The target is a carboxypeptidase-like regulatory domain-containing protein from Flavobacterium.

Target sequence: MKNFLIALFLGLSAIVYSQNNLKGNVSNINKEKIKGVLVAIPELHKETTTDEFGNFKFDKLASGSFSIIFSHPNYDGYTSIVVLNKKENSYDVVLLEEHTKK

Starting nanobody, numbered sequentially along the chain: QVQLVESGGGLVQAGGSLRLSCAASGRTSRFDLTAWFRQAPGKEREFVAAVQRYQPPLYADSVKGRFTISRDNAKNTVFLQMNSLKPEDTAVYYCAAFWFVKTGERLKYFLYWGQGTQVTVSS

Co-folded model of the target and the binder:
Amino acid sequence: MKNFLIALFLGLSAIVYSQNNLKGNVSNINKEKIKGVLVAIPELHKETTTDEFGNFKFDKLASGSFSIIFSHPNYDGYTSIVVLNKKENSYDVVLLEEHTKK
Amino acid sequence: QVQLVESGGGLVQAGGSLRLSCAASGRTSRFDLTAWFRQAPGKEREFVAAVQRYQPPLYADSVKGRFTISRDNAKNTVFLQMNSLKPEDTAVYYCAAFWFVKTGERLKYFLYWGQGTQVTVSS
């Protein structure tokens, strides 16, 4: 009887550390979706890229506050802080066209 | 070879104010993001405030309206004005700096942390 309760409790505890999911969408000021945006969380050594609909996702992240980076050749780099404190987290970004002038 | 040096910490009574500074050396270009984090004993490091290159400052909900982050025009120093301090604000405060370097078609990114400055708010 007590062995069943202990097993259930231990299994539940193991999930808590890696339950944070993060997803979002990247677009420009004209609301066009941007494919191929590098999205990185340096503290966690995690990277992904946006799909053809501008969507990105990370699964099973640690809880905490982290840097998040958005990079694409045709847009200014964007850096912010994301707070991961619940199971499902969302972060949408508007990138500005590159200020690199000639 | 970037170094971040926090200063301005100390002991203050509840309701008081402190101004933290984060001075950078070894780099003359602007950072893309500079942020303050804090860590109380036995707790995880938490975000406090950030100043970004192209966006408004960010604040943790627990400090909105009380803390103000700002950047010197020289762009090598970031300040955190902390007003209406509470005992719960007691922590070591860390400065962190982030930036991009574009080398041809490649991007590299850097993240550096300071050593921290103690803030103690007595009741």
């Amino acid at each position: 009887m007590k062995n069943f309760l202990i097993a259930l409790f231990l299994g539940l505890s193991a999930i808590v550390y890696s339950q944070n999911n993060l997803k979002g969408n990247v677009s420009n000021i004209n609301k066009e979706k941007i494919k191929g945006v590098l999205v990185a969380i340096p503290e966690l050594h995690k990277e992904t890229t946006t799909d053809e609909f501008g969507n990105f996702k990370f699964d099973k992240l640690a809880s905490g506050s982290f840097s998040i980076i958005f990079s694409h050749p045709n847009y200014d780099g964007y850096t912010s802080i994301v707070v991961l404190n619940k199971k499902e987290n969302s972060y949408d970004v508007v990138l500005l066209e590159e200020h690199t002038k000639k | 070879q970037v170094q971040l040096v926090e200063s301005g910490g100390g002991l203050v009574q509840a309701g008081g104010s402190l101004r933290l500074s984060c001075a950078a050396s070894g780099r003359t270009s602007r950072f893309d993001l500079t942020a303050w984090f804090r860590q109380a004993p036995g707790k995880e490091r938490e975000f406090v405030a950030a100043v970004q290159r192209y966006q408004p400052p960010l604040y943790a909900d627990s400090v909105k309206g009380r803390f103000t982050i700002s950047r010197d025009n020289a762009k090598n120093t970031v300040f955190l004005q902390m007003n209406s301090l509470k005992p719960e604000d007691t922590a070591v405060y860390y400065c962190a700096a982030f930036w991009f370097v574009k080398t041809g078609e490649r991007l590299k990114y850097f993240l550096y942390w300071g050593q921290g400055t103690q803030v103690t708010v007595s009741s």

Every structure and binding outcome here is a computational prediction, not a measurement.

Candidate 1 carries Q52F and Y54R in CDR2 and is predicted to keep about the affinity of the starting design. Gln52 only grazes target Tyr78, Thr79 and Ser80, whereas Phe52 rests against the latter two. Arg54 replaces the packing of Tyr54 against target Asp76 with a salt bridge. These plausible contacts bring no net gain, so the starting design remains the parent, the design on which further substitutions are made.

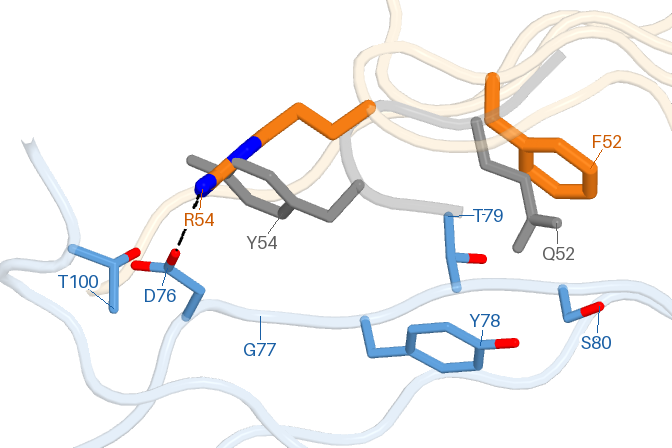
Q52F and Y54R near target Asp76, Tyr78, Thr79 and Ser80, with old side chains gray, new ones orange and target residues blue. Dashes in these pictures mark polar contacts in a single prediction; some don't hold up in repeat predictions, and the text doesn't count them.

Candidate 2 is L58S, in CDR2, and its predicted effect on binding is unfavorable. Leu58 lies at the edge of contact with target Ser80 and Ile81. With serine there, the complex cannot be modelled reliably, so no new contacts are available to explain the loss. The parent stays.

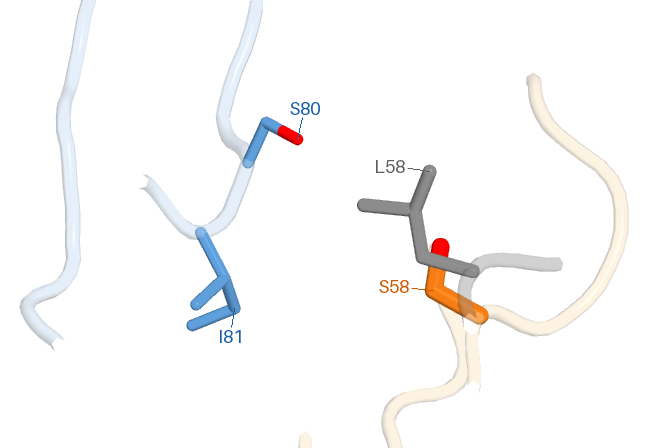
L58S beside target Ser80 and Ile81.

Candidate 3, L58Q, modelled in complex with the target, appears to be a much stronger binder. Where leucine hardly engages the target strand, Gln58 hydrogen-bonds to its Ser80 and to the backbone of its Ile81, while also packing against Ile81. Binder Tyr54 gains contact with target His99. Glutamine probably suits this site because it combines reach with a polar tip: leucine's side chain cannot hydrogen-bond, and serine's may be too short. This candidate becomes the parent.

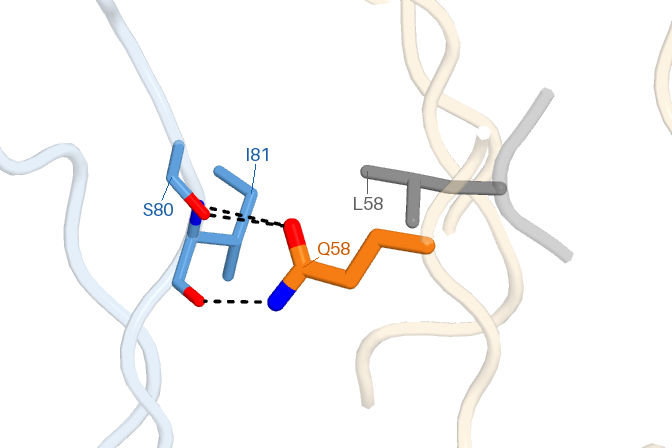
L58Q beside target Ser80 and Ile81.

Candidate 4 pairs R53Y with Q55G in CDR2. In short, it is predicted to bind better. Position 53 has no lasting target contact as either residue, and Gly55 gives up the packing of Gln55 against target Tyr78 and its hydrogen bond to the target Val94 backbone. The gains are in neighboring binder residues: Gln52 packs against and hydrogen-bonds to target Ser80, and Tyr54 bonds to the backbone of target Asp76. Glycine may let the loop settle differently, though neither substitution is tested alone. Both are carried forward.

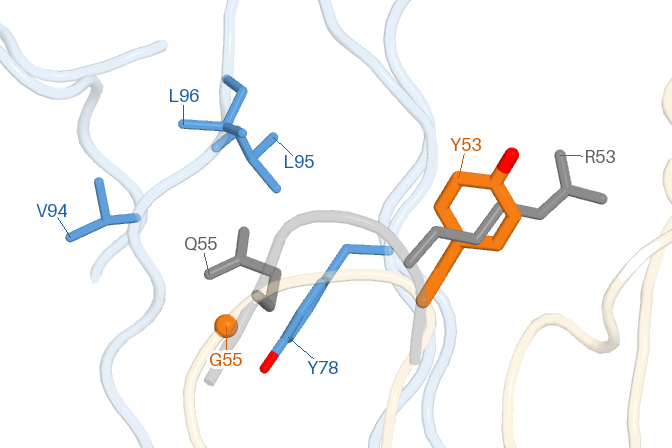
R53Y and Q55G with target Tyr78, Val94, Leu95 and Leu96.

Candidate 5 combines L33E in CDR1 with F98V in CDR3. Between parent and variant, the better predicted binder is the parent, by far. There, Leu33 lies along target Thr79, Ser80 and Ile81, and Phe98 covers target Pro42, Ser67, Ile69 and Thr79. The variant has no dependable placement on the target. Putting a charge on this largely nonpolar patch while shrinking a hydrophobic side chain could be costly, but the two effects cannot be separated. Neither substitution is kept.

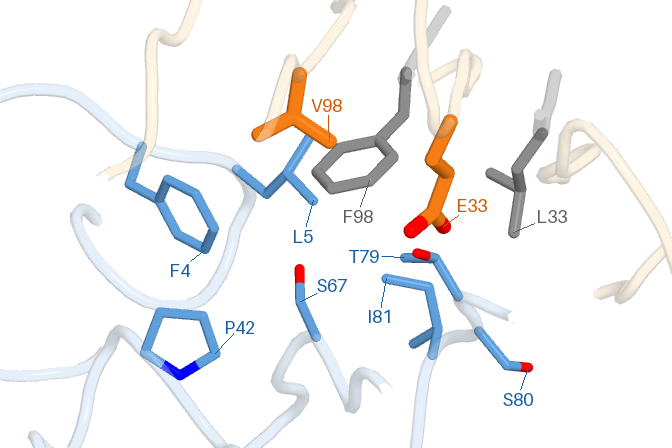
L33E and F98V with target Pro42, Ser67, Thr79, Ser80 and Ile81.

For candidate 6, P56I in CDR2, the computed call is binding greatly weakened relative to the parent. Neither proline nor isoleucine holds a contact with the target. However, the hydrogen bonds from Gln52 to target Ser80 and from Tyr54 to the target Asp76 backbone disappear, and new contacts with target Thr79, His72 and Ser71 do not compensate. Proline restricts the backbone, so it may hold CDR2 in a shape that presents its neighbors well. Pro56 stays.

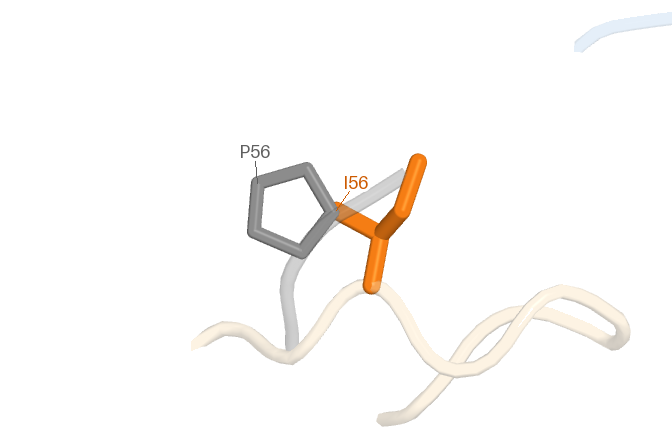
P56I, with the old binder laid onto the new pose and no target residue close enough to draw.

Candidate 7, with Y54L in CDR2 and F100Y in CDR3, is expected to lose much of the parent's affinity. Tyr54 touches target Asp76, Tyr78 and Leu96 and bonds to the Asp76 backbone, while Leu54 retains only the Leu96 contact. Phe100 sits against target Ile69 and Gly77, while Tyr100 keeps only Ile69. Both positions thus let go of the target loop at Asp76 and Gly77, and either could account for the drop. The parent is unchanged.

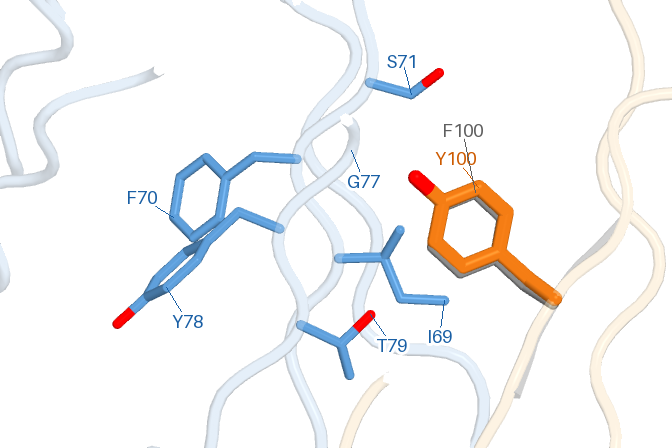
F100Y with target Ile69, Ser71, Gly77 and Thr79.

Candidate 8 makes F98V and F100M in CDR3, with an unfavorable predicted effect on binding. Of the target surface that Phe98 covers, the small Val98 reaches only Ile69. Met100 preserves the contacts of Phe100 with target Ile69 and Gly77 and adds Thr79. Elsewhere, binder Tyr109 gains a hydrogen bond to target Glu47, but Gln52 loses its bonds to target Tyr78 and Ser80. Underfilling position 98 is a possible cause, though it is not isolated. The pair is set aside.

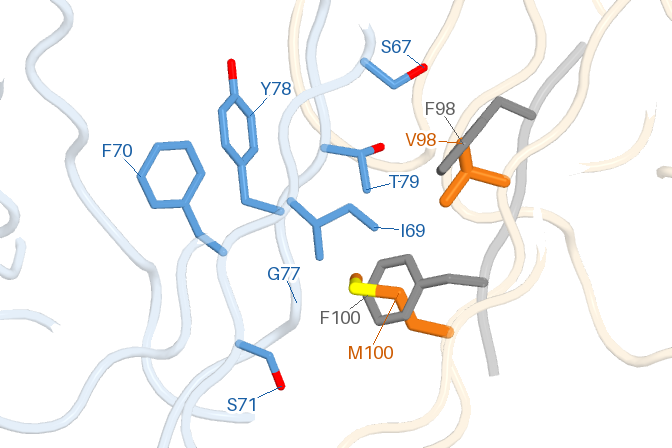
F98V and F100M with target Ser67, Ile69, Gly77 and Thr79.

Candidate 9 brings F98L and K102R into CDR3 and, as modelled, seems a stronger binder. Leu98 keeps target Ile69 and Thr79 while releasing Pro42 and Ser67. Lys102 only brushes target Ser71, His72 and Pro73, whereas Arg102 lies against Leu38 and Pro73 and hydrogen-bonds to both the side chain and backbone of Ser71. Arginine's flat guanidinium group can pack and donate hydrogen bonds at once, which may help, but the gain belongs to the pair. Both enter the parent.

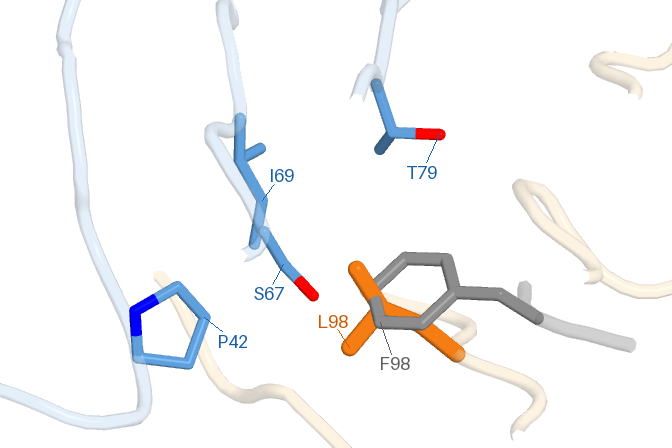
F98L with target Pro42, Ser67, Ile69 and Thr79.

Candidate 10 is F100L, and the short version is that worse binding is expected. Leu100 still meets target Ile69 and Thr79 but loses Gly77. Over in CDR2, Tyr54 loses its bond to the target Asp76 backbone and its packing against Tyr78 and Leu96. Glycine exposes a stretch of backbone that a flat ring may cover better than a branched side chain. Phe100 is retained.

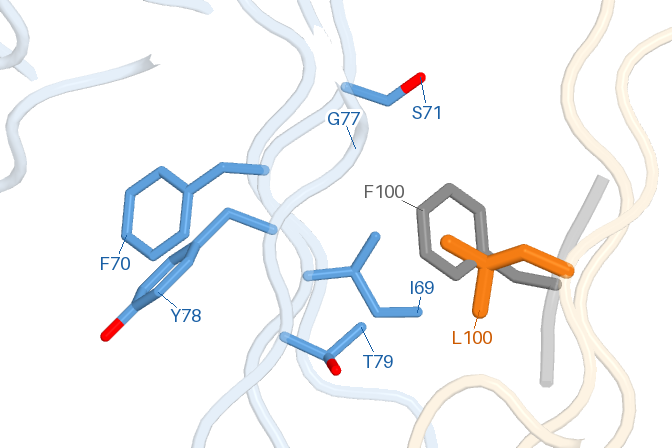
F100L with target Ile69, Gly77, Tyr78 and Thr79.

Candidate 11 joins L107Y and L111V in CDR3. Of parent and variant, neither is the clearly better predicted binder. Leu107 contacts target Leu38, Ile69 and Ser71, and the larger Tyr107 trades Ser71 for Ala40 and Pro42. The shorter Val111 no longer reaches target Glu43, and binder Leu98 slips off target Ile69. Gains and losses may roughly cancel, and the parent stands.

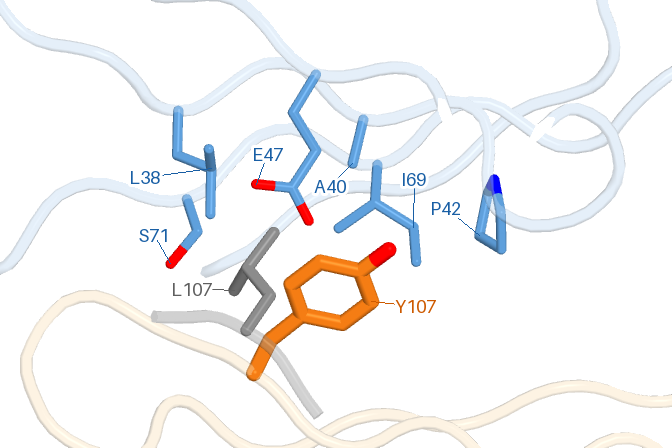
L107Y with target Leu38, Ala40, Pro42, Ile69 and Ser71.

For candidate 12, E105F with R106S in CDR3, the prediction is weakened binding relative to the parent. Glu105 and Arg106 each skim target Leu38. Afterwards Phe105 leans on target Pro73, and Ser106 has no persistent partner. Binder Arg102 shifts, exchanging its Leu38 packing and Ser71 backbone bond for bonds to the backbone of target His72 and Tyr75, and Tyr54 loses its bond to target Asp76. These peripheral positions may matter through how they place other residues. Neither substitution is adopted.

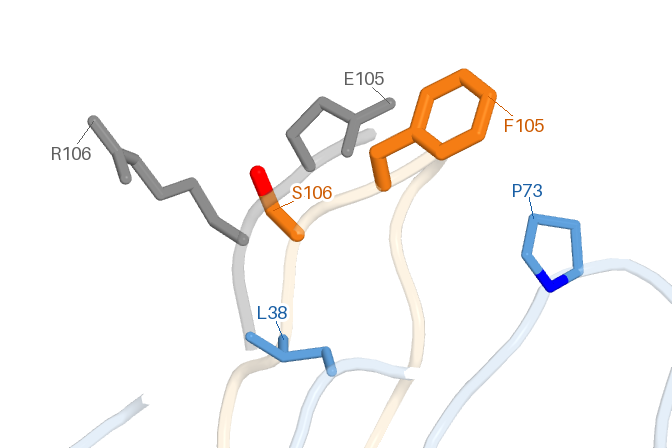
E105F and R106S with target Leu38 and Pro73.

Candidate 13 carries F100I and K108S in CDR3 and is predicted to lose a great deal of affinity. Ile100 holds target Ile69 but drops Gly77 and Thr79, and binder Tyr54 again loses its bond to target Asp76 and its packing against Tyr78 and Leu96. Position 108 makes no stable target contact before or after. The contacts point toward position 100, although this pair alone cannot establish that. The parent stays.

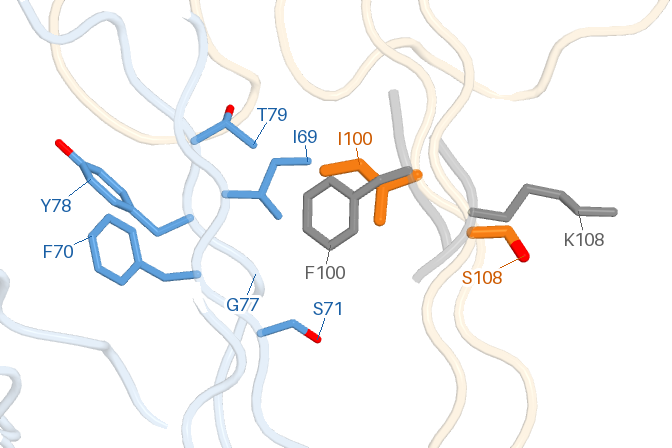
F100I and K108S with target Ile69, Gly77, Tyr78 and Thr79.

Candidate 14 is L107Y alone, and its computed effect on binding is about neutral. The ring again adds target Ala40 and Pro42 at the expense of Ser71. Meanwhile binder Leu98 and Tyr109 lose target Ile69, and Arg102 loses target Leu38. Tyrosine seems to take over surface that its neighbors already cover. The similar outcome of candidate 11 also suggests that L111V matters little in that setting. Leu107 remains.

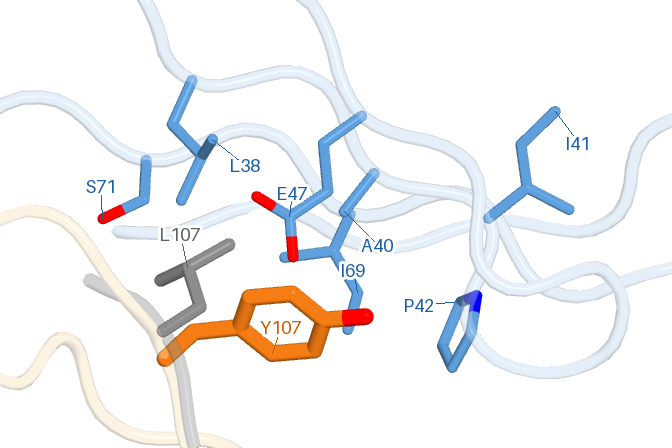
L107Y with target Leu38, Ala40, Ile41, Pro42, Ile69 and Ser71.

Candidate 15, F100I alone, looks a much weaker binder in the modelled complex. Packing at position 100 again shrinks from target Ile69, Gly77 and Thr79 to Ile69 only, and binder Tyr54 comes away from target Asp76 and Tyr78. This substitution is therefore enough for a large predicted loss without K108S. Isoleucine branches next to the backbone and may fit here even less well than leucine, so hydrophobicity alone appears insufficient. It is not kept.

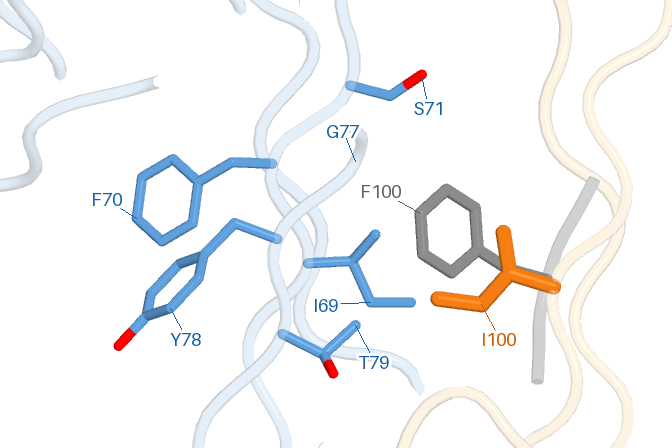
F100I with target Ile69, Gly77, Tyr78 and Thr79.

Candidate 16 is R102W in CDR3. Put briefly, binding is predicted to be worse. Trp102 keeps contact with target Leu38 but loses Pro73 and arginine's hydrogen bonds to Ser71. A new contact between binder Phe100 and target Tyr78 does not make up the difference. The site appears to reward arginine's reach and arrangement of donors more than aromatic bulk, and Arg102 stays.

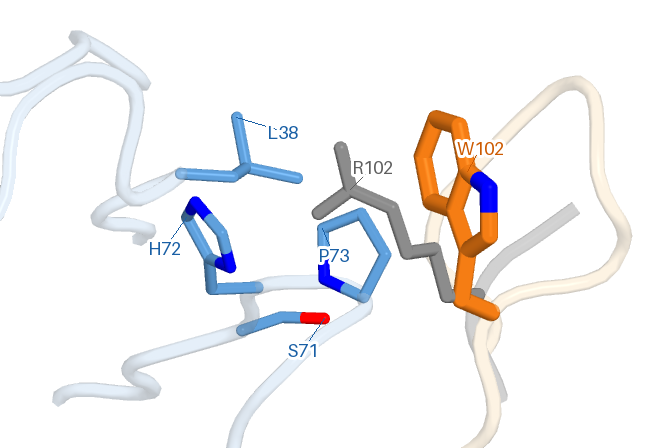
R102W with target Leu38, Ser71, His72 and Pro73.

Candidate 17 is L33F in CDR1. Of the two designs, the parent is predicted to bind far better. Phe33 touches the same target residues as Leu33, namely Thr79, Ser80 and Ile81, so the local contacts do not explain the result. Farther off, binder Tyr54 loses its bond to target Asp76 and its packing against Tyr78 and Leu96, and meets His99 instead. The larger ring may alter how the nanobody sits on the strand. Leu33 is retained.

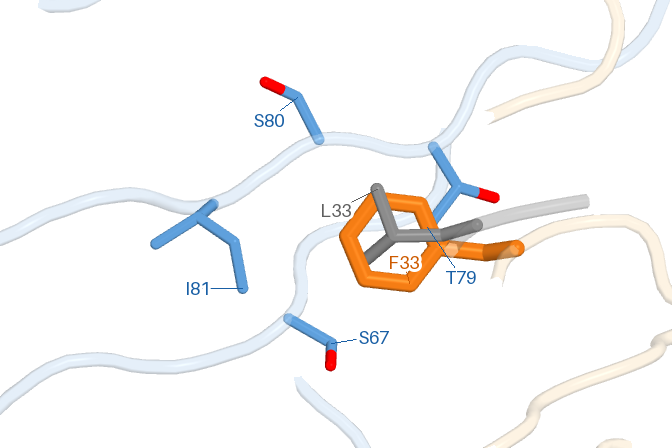
L33F with target Ser67, Thr79, Ser80 and Ile81.

The best design overall is candidate 9, which carries R53Y, Q55G, L58Q, F98L and K102R. It is predicted to bind far better than the starting nanobody, with moderate confidence in the modelled interface.

Final sequence: QVQLVESGGGLVQAGGSLRLSCAASGRTSRFDLTAWFRQAPGKEREFVAAVQYYGPPQYADSVKGRFTISRDNAKNTVFLQMNSLKPEDTAVYYCAALWFVRTGERLKYFLYWGQGTQVTVSS

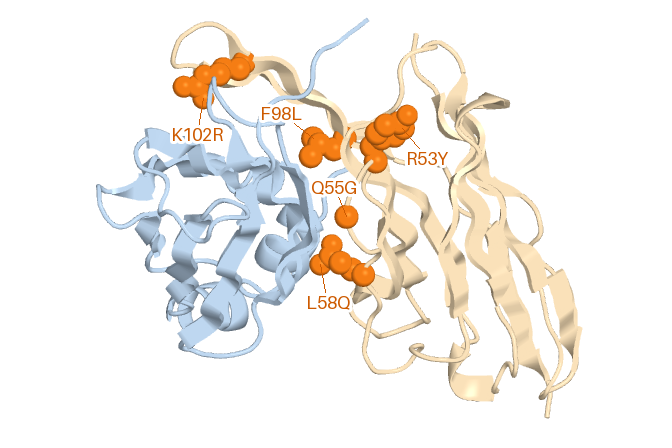
The whole final complex, with the target pale blue, the binder pale orange and the side chains that differ from the start as orange spheres.

The predictions favor a binder that covers target Ile69, Thr79 and Ile81 with hydrophobic side chains of closely matched shape. On the binder, that means leucine at 33, supported by framework Phe47, and phenylalanine at 100, which also reaches target Gly77. Leucine or phenylalanine serves at 98, and leucine or tyrosine at 107, while Tyr109 covers target Pro42 and Ile69.

Around this core, they favor side chains long enough to hydrogen-bond to the target's backbone and serines: Gln58 to target Ser80 and Ile81, Arg102 to target Ser71, and Tyr54 to target Asp76. That Tyr54 bond vanishes in many of the weaker predicted binders, even when the substitution lies in another loop. Pro56 and the Tyr53 and Gly55 pair seem to support it without steadily touching the target.

The predictions argue against leucine or isoleucine at 100, phenylalanine at 33, serine at 58, isoleucine at 56 and tryptophan at 102. Glutamate at 33, leucine at 54 and valine at 98 are suspect too, though seen only alongside other substitutions. A new contact is not enough by itself: the bond from binder Tyr109 to target Glu47 appears repeatedly in candidates predicted to bind worse, so any gain needs weighing against what the rest of the interface gives up.